The target is ribonuclease VapC from unclassified Chloroflexota.

Target sequence: MLYLDASAITKLVIDEPETAGLQDAVRGHDLVSSRVAVVEVVKAVSRANPDADPTRVLALLAFIELDAELAALAGATGDPGLRALDAIHVASALRLGPDVRSFVTYDARQSSAAHSAGLHVETPGAPRP

Starting minibinder sequence: DERRERLRELERELRRLEREYRENKEDFVDIVKNFGEAVEGGDEEDREAFRLIMEVFTLSFRSFRREIESIRREIEELR

The two are predicted to dock like this:
């Protein structure tokens, strides 16, 4: 399965240069995220294109709920000063364990936090160094 | 020379943390506004999830404040 943060989900809703590469990368995989991503994606899509509807894309994912164990893991995850939603995404992916092939994000903070936590980070369709 | 370089590093880090703190606060407002509304009509499980998200934010804000305060103290010591 692939874990997608809000930045990745938003690129499936809003057509951007990376979207075609992202669509290819997710094809045939189970997609998962945190329930908090729904709030983030709805807000991001509304700001970028108020006429776009994220519902069809959001229906393609399974969403992890927060429980006390996950909240504790999120509180312990990352460097000092990690944003709360970034910590929740990284903790959610860590809890899923080895079934997560890749953590997919286009946010540099999220990418750094996920990498530091030992997750395999991908940014499909982005230029390679 | 080395003192000035350290001071510049700390000032850059402080600006970064202050920006991240503001963004964390924007995220908090968004979650309270949008997730809070969604759970008012929801069940007990939804309300518990919201409470737990708020706990993660509490810890995150505390962590930011500690780090920012620590960097500000180090800057004052070097000036």
């Amino acid at each position: 399965m692939l874990y997608l943060d809000a930045s990745a989900i938003t690129k499936l809703v809003i057509d951007e240069p990376e979207t075609a590469g992202l669509q290819d990368a997710v094809r045939g995989h189970d997609l998962v995220s945190s329930r908090v991503a729904v709030v983030e994606v709805v807000k991001a899509v509304s700001r970028a294109n108020p006429d776009a509807d994220p519902t069809r894309v959001l229906a393609l994912l399974a969403f992890i709920e927060l429980d006390a164990e996950l909240a504790a893991l999120a509180g312990a995850t990352g460097d000092p000063g990690l944003r709360a939603l970034d910590a929740i995404h990284v903790a959610s992916a860590l809890r899923l364990g080895p079934d997560v092939r890749s953590f997919v994000t286009y946010d540099a903070r999220q990418s750094s936090a996920a990498h530091s936590a030992g997750l395999h980070v991908e940014t499909p369709g982005a230029p390679r160094p | 020379d080395e003192r000035r370089e350290r001071l510049r590093e700390l000032e850059r880090e402080l600006r970064r943390l202050e920006r991240e703190y503001r963004e964390n606060k924007e995220d908090f407002v968004d979650i309270v506004k949008n997730f809070g509304e969604a759970v008012e009509g929801g069940d007990e499980e939804d309300r518990e999830a919201f409470r737990l998200i708020m706990e993660v934010f509490t810890l995150s804000f505390r962590s930011f404040r500690r780090e920012i305060e620590s960097i500000r103290r180090e800057i004052e010591e070097l000036r």

Every structure and outcome below is a computed prediction, and none has been measured in a laboratory.

## Design 1: E20->R

Binder E20, in helix 1, lies against target R109 and forms a salt bridge with it. With E20->R, computed binding goes down sharply, and the starting design remains the incumbent, the best so far. The variant cannot be placed reliably on the target. The likely cause is charge reversal, which turns an attraction to target R109 into a repulsion.

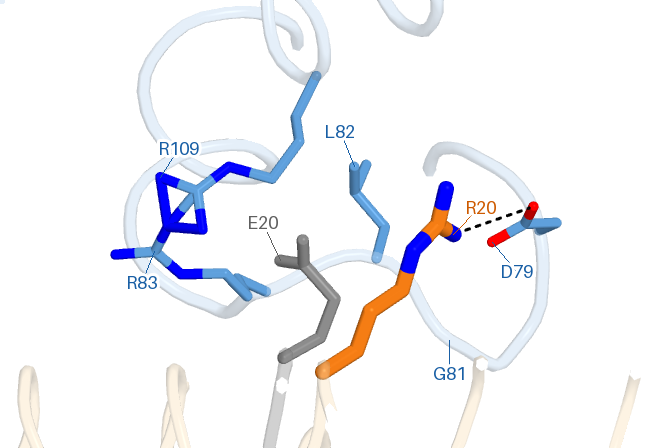
E20->R is shown near target R83 and R109, with the old side chain gray, the new one orange and target residues blue. Dashes in these pictures mark polar contacts in a single prediction; only those that persist from model to model count as bonds in the text.

## Design 2: E23->R + N24->S

Binder E23 pairs with target R83 and R109, while binder N24 touches target R83 and hydrogen-bonds to the backbone of target A84. The double substitution is predicted to be strongly deleterious. No dependable binding arrangement emerges. Another arginine facing the target's arginines probably hurts, and serine may be too short for the hydrogen bond, but the two effects cannot be separated.

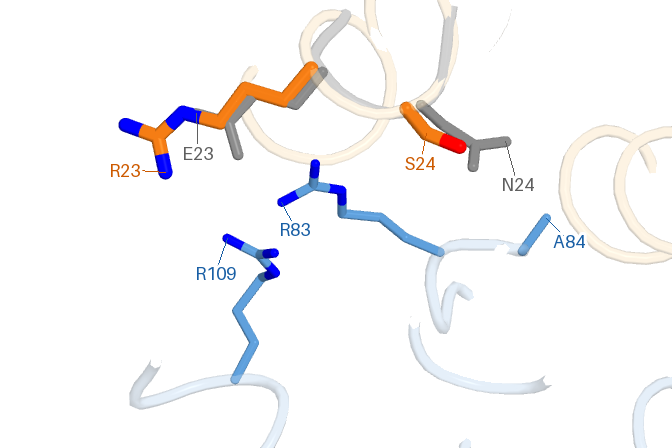
E23->R + N24->S is overlaid on the earlier design's pose, beside target R83, A84 and R109.

## Design 3: S63->R

Binder S63, in helix 2, hydrogen-bonds to the backbone of target G81, in a loop. The modelled interaction gets stronger with S63->R, and this design becomes the incumbent.

The arginine hydrogen-bonds to the backbone of target G75, T77 and G78 and rests on target P80. Its length and multiple donors probably suit the exposed carbonyls where a target helix ends. That appears to outweigh two costs: binder S60 loses its hydrogen bond to target L82, and binder R19 comes near the similarly charged target R109.

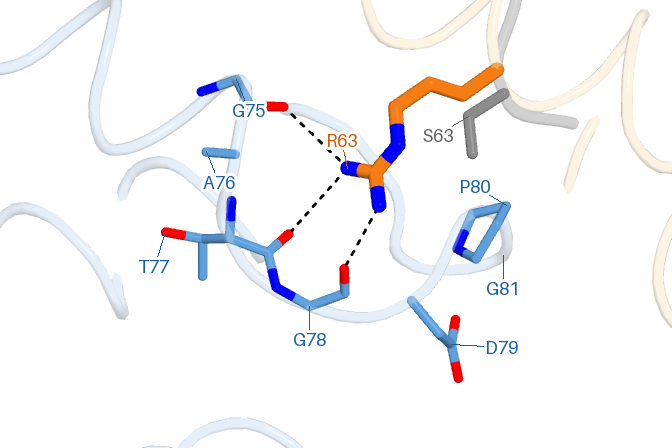
S63->R is shown with the target stretch from G75 to G81.

## Design 4: R16->D + E23->L

Binder R16 puts a positive charge against target R109, and binder E23 makes a salt bridge with target R83. Replacing both is predicted to be beneficial, and the pair is carried forward.

The aspartate only grazes target R109, while the leucine stays against target R83 without the salt bridge. Relief of repulsion is a plausible reason, and leucine may also suit the nonpolar stem of an arginine. Neither substitution is tested alone.

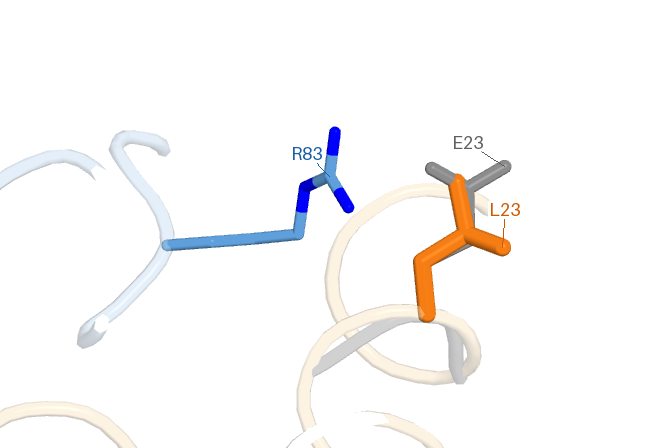
E23->L is shown beside target R83.

## Design 5: I31->L + E55->Q + S60->V

Binder I31 contacts target V39 and L85, binder E55 has no lasting partner, and binder S60 sits against target A84. This design is expected to be a weaker binder than the incumbent and is dropped.

The leucine keeps target V39 but loses L85, the glutamine remains unengaged, and the valine touches target R83 as well as A84. Target L82 gains a backbone hydrogen bond from binder R63 but loses contact with binder F64. Poorer fit at binder position 31 or 60 could be responsible.

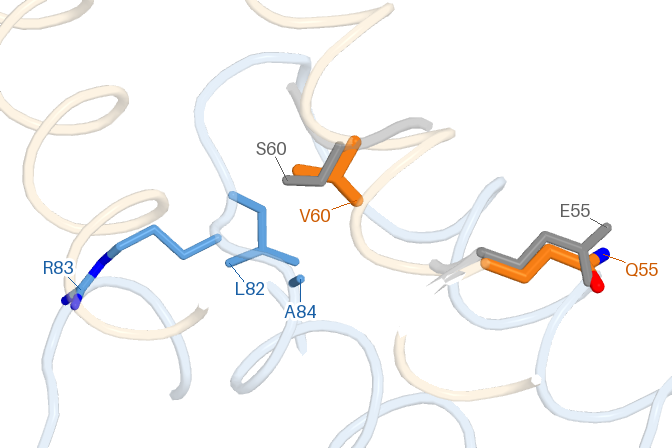
S60->V and E55->Q are shown with target L82, R83 and A84.

## Design 6: S60->V

Here only binder S60, the neighbor of target A84, changes. Computed binding goes down, so the incumbent stays. Valine again adds contact with target R83, which shows that more contact need not mean a better fit. Its branched, nonpolar side chain may crowd the target loop, and this substitution could account for the loss in design 5.

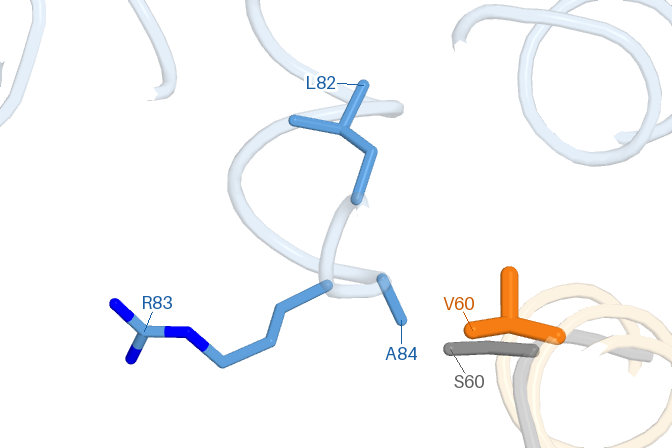
S60->V is shown next to target L82, R83 and A84.

## Design 7: V56->W + F64->S

Binder V56 nestles among target A71, A74, A84 and I88, and binder F64 covers target G81, L82 and R83. The modelled interaction gets much weaker when both are replaced. The binder's position becomes too uncertain to read contacts from. Tryptophan may overfill a site suited to valine, serine may leave the loop uncovered, or both.

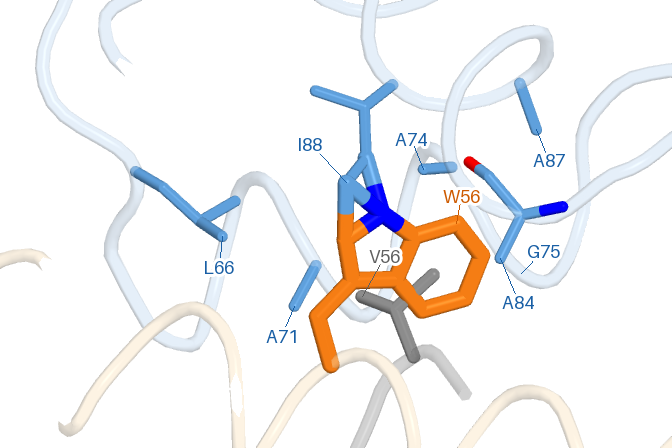
V56->W is shown among target A71, A74, A84 and I88.

## Design 8: F35->H + L59->M

Binder F35 leans on target R35 and V39, while binder L59 just brushes target G75. The pair is predicted to be neutral and is not kept. Histidine makes no persistent contact, whereas methionine settles more fully onto target G75. The loss and gain may cancel, or neither position may matter much.

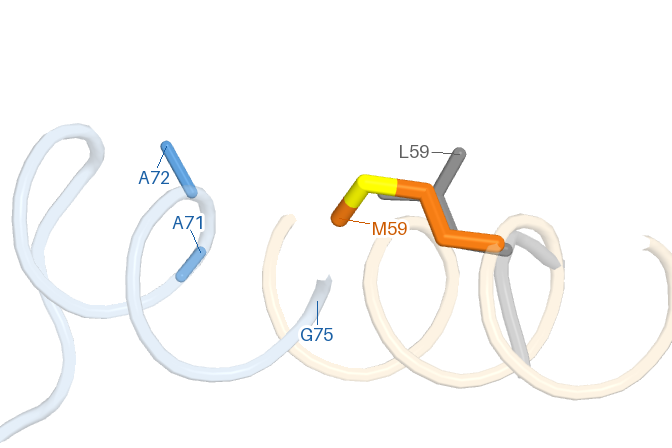
L59->M is shown near target A71, A72 and G75.

## Design 9: D16->E + N34->Y + A49->Q

Binder D16 and A49 make only glancing contact with target R109 and L66, respectively, and binder N34 touches target V39. Computed binding goes up, and all three substitutions enter the incumbent.

The longer glutamate forms a salt bridge with target R109, and tyrosine keeps the contact with target V39. Glutamine lies along target E65 and L66 and hydrogen-bonds to the latter's backbone. Any of these larger side chains may help by closing a gap, apparently enough to offset binder E45 now sitting near the negative target E65.

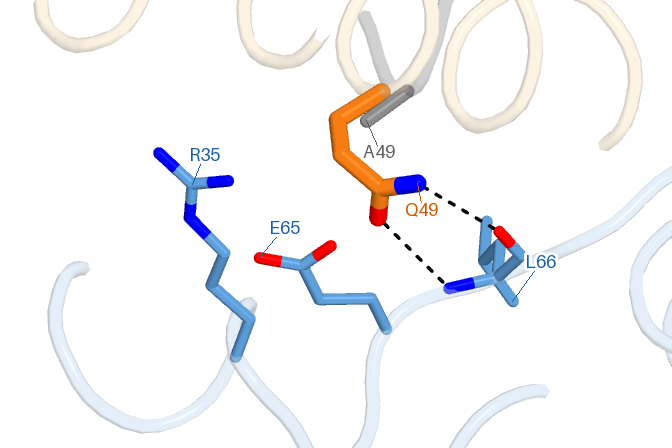
A49->Q is shown with target R35, E65 and L66.

## Design 10: L23->F + L52->Y

Binder L23 rests on target R83, and binder L52 on target L66, D67 and A71. With aromatic rings at both positions, the modelled interaction is about as strong as before, and the incumbent stands.

Phenylalanine keeps the contact with target R83, and tyrosine adds target A68, but binder D27 loses its salt bridge to target R83. Both sites seem to have room for a ring, with no net advantage.

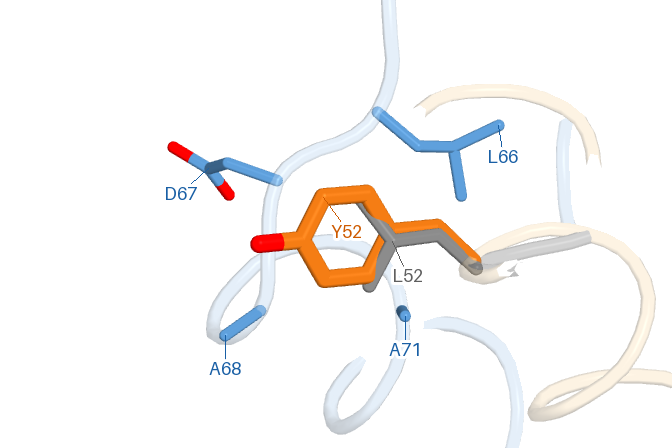
L52->Y is shown against target L66, D67, A68 and A71.

## Design 11: E16->D + E55->Q + E67->N

Binder E16 pairs with target R109, binder E55 has no regular contact, and binder E67 touches target P80. Computed binding holds roughly level, so nothing is carried forward.

Aspartate loses the salt bridge, glutamine skims target A71, and asparagine stays on target P80. Unless the other changes compensate, the bridge from binder position 16 contributes little, which cautions against crediting it for design 9.

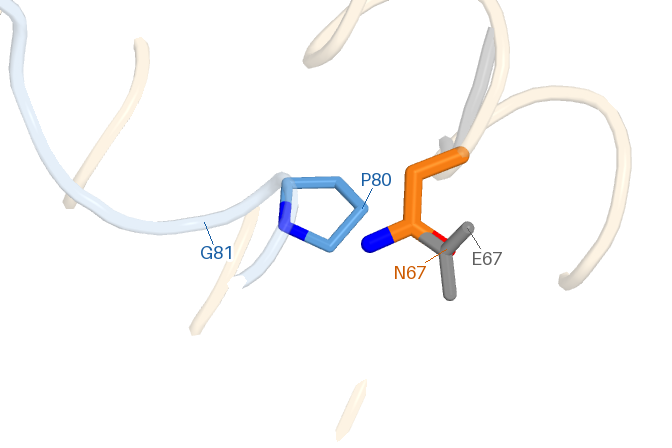
E67->N is shown beside target P80 and G81.

## Design 12: E20->V + S60->Y

In the incumbent, binder E20 forms salt bridges with target R83 and R109, and binder S60 touches target A84. The variant is expected to be a far weaker binder.

Valine still touches target R109 but cannot pair with either charge. Tyrosine hydrogen-bonds to the backbone of target A74 and T77 and contacts target L82, A84 and A87. Meanwhile, binder I53, R63 and F64 lose their links to target L66, G78 and L82, respectively. Lost charge pairing and crowding probably both contribute, in line with designs 1 and 6.

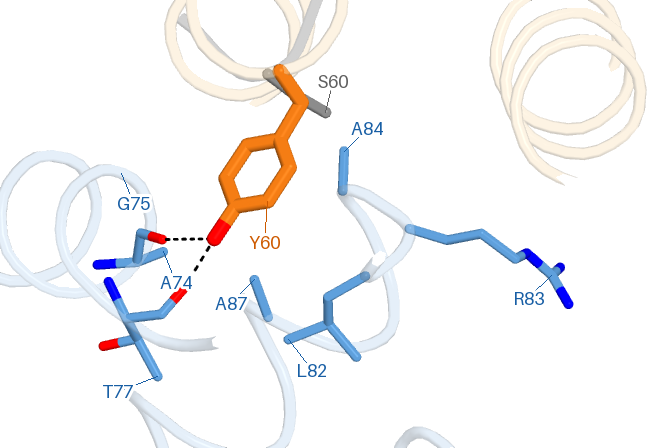
S60->Y is shown among target A74, T77, L82, A84 and A87.

## Design 13: N24->D + L52->P + E55->Q

Binder N24 touches target R83 and hydrogen-bonds to the backbone of target A84. Binder L52 contacts target L66, D67 and A71, while binder E55 is unpaired. The combination is predicted to be deleterious.

Aspartate preserves the asparagine's contacts, and proline loses target A71, which the glutamine picks up. Binder Q49 and R63 gain hydrogen bonds, but binder I53 leaves target L66 and binder R63 leaves target P80. Proline lacks a backbone amide hydrogen and may distort helix 2, making it the leading suspect.

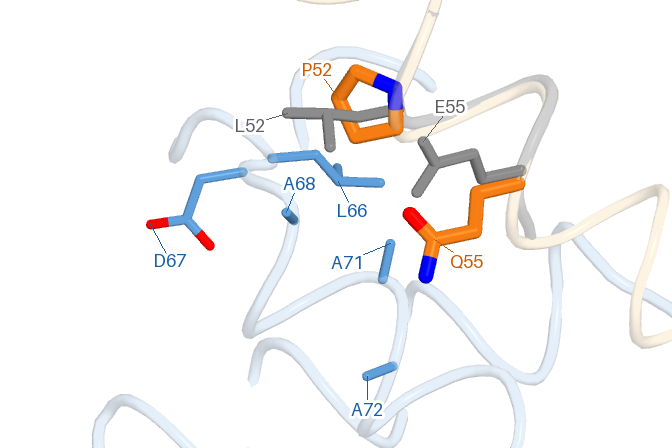
L52->P and E55->Q are shown with target L66, D67, A68 and A71.

## Design 14: E55->Q

Binder E55, which has no stable contact with the target, now changes alone. The substitution is predicted to be neutral and is not retained. Glutamine scarcely reaches target A71, so it was probably a bystander in designs 5 and 13.

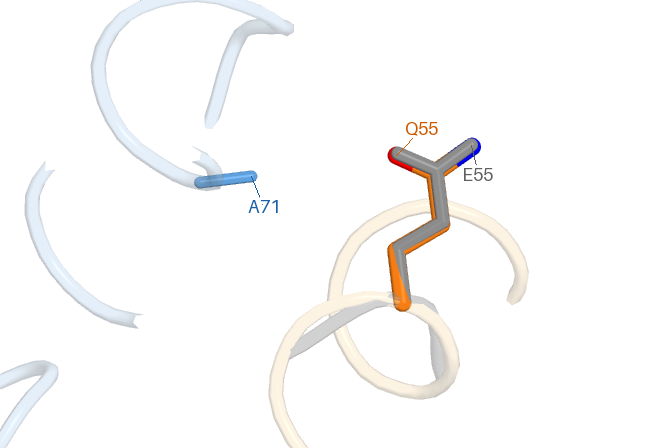
E55->Q is shown near target A71.

## Design 15: E2->S

Binder E2 lies at the start of helix 1 and has no consistent target partner. Computed binding is essentially unchanged, as is the incumbent. Serine also stays clear of the target, which likely explains the result. Binder E45 now touches target E65, with no evident effect.

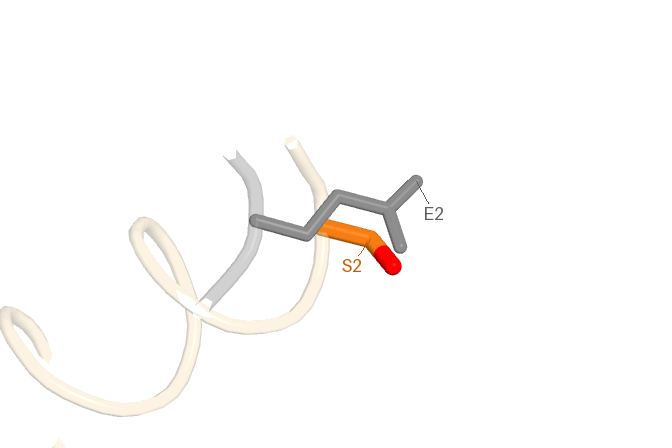
E2->S is shown with no target residue close enough to draw.

## Design 16: N24->D + L52->P

These substitutions replace binder N24, at target R83 and A84, and binder L52, at target L66, D67 and A71. The modelled interaction gets weaker, and the incumbent is retained.

Aspartate again keeps the old contacts while proline loses target A71. Binder R63 trades its contact with target P80 for a backbone hydrogen bond to target D79. The loss therefore does not require E55->Q. Helix distortion remains the likely reason, although a cost from the aspartate is not excluded.

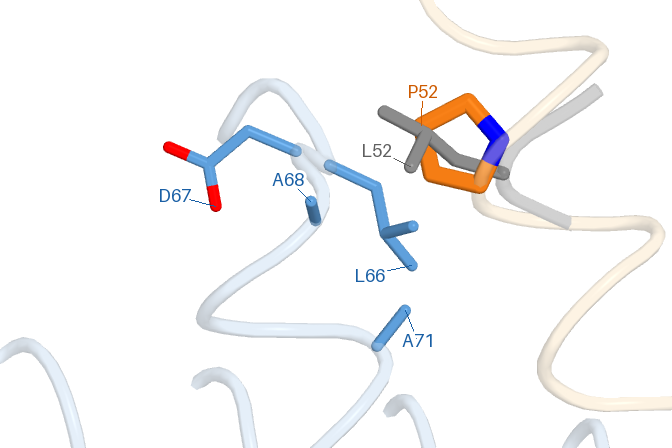
L52->P is shown against target L66, D67, A68 and A71.

## The overall best design

Design 9 is the best overall and is expected to be a far stronger binder than the start. Its net changes are R16->E + E23->L + N34->Y + A49->Q + S63->R.

Final sequence: DERRERLRELERELRELEREYRLNKEDFVDIVKYFGEAVEGGDEEDREQFRLIMEVFTLSFRRFRREIESIRREIEELR

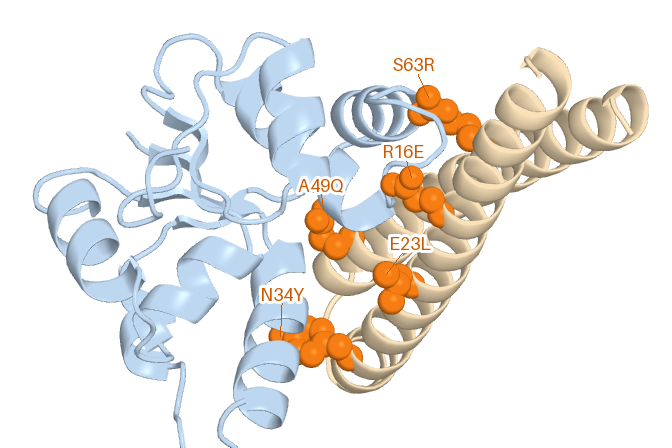
The final complex is shown with the target pale blue, the binder pale orange and the side chains that differ from the start as orange spheres.

## What this target wants from a binder

On helix 1, the predictions favor acidic residues facing the target's positive charges. Binder E20, paired with target R83 and R109, has the best support. Binder D27 and D30, with D46 on helix 2, pair with target R83, K43 and R35, respectively, but are never varied. Binder position 23 accepts leucine or phenylalanine, and binder N24 supplies a backbone hydrogen bond to target A84.

On helix 2, they favor long polar side chains that reach the target backbone. Binder R63 is the only predicted gain isolated by a single substitution, while binder Q49 arrives as part of a favorable group. Binder I31, L52, I53, V56, F57 and F64 provide the main nonpolar surface, and position 60 does best with the small serine among the residues tried.

The predictions argue against positive charge facing target R83 and R109, and against valine or probably anything bulkier at binder position 60. Combined substitutions also warn against removing the acid at binder position 20, placing proline at 52 or tryptophan at 56, and giving up the ring at 64.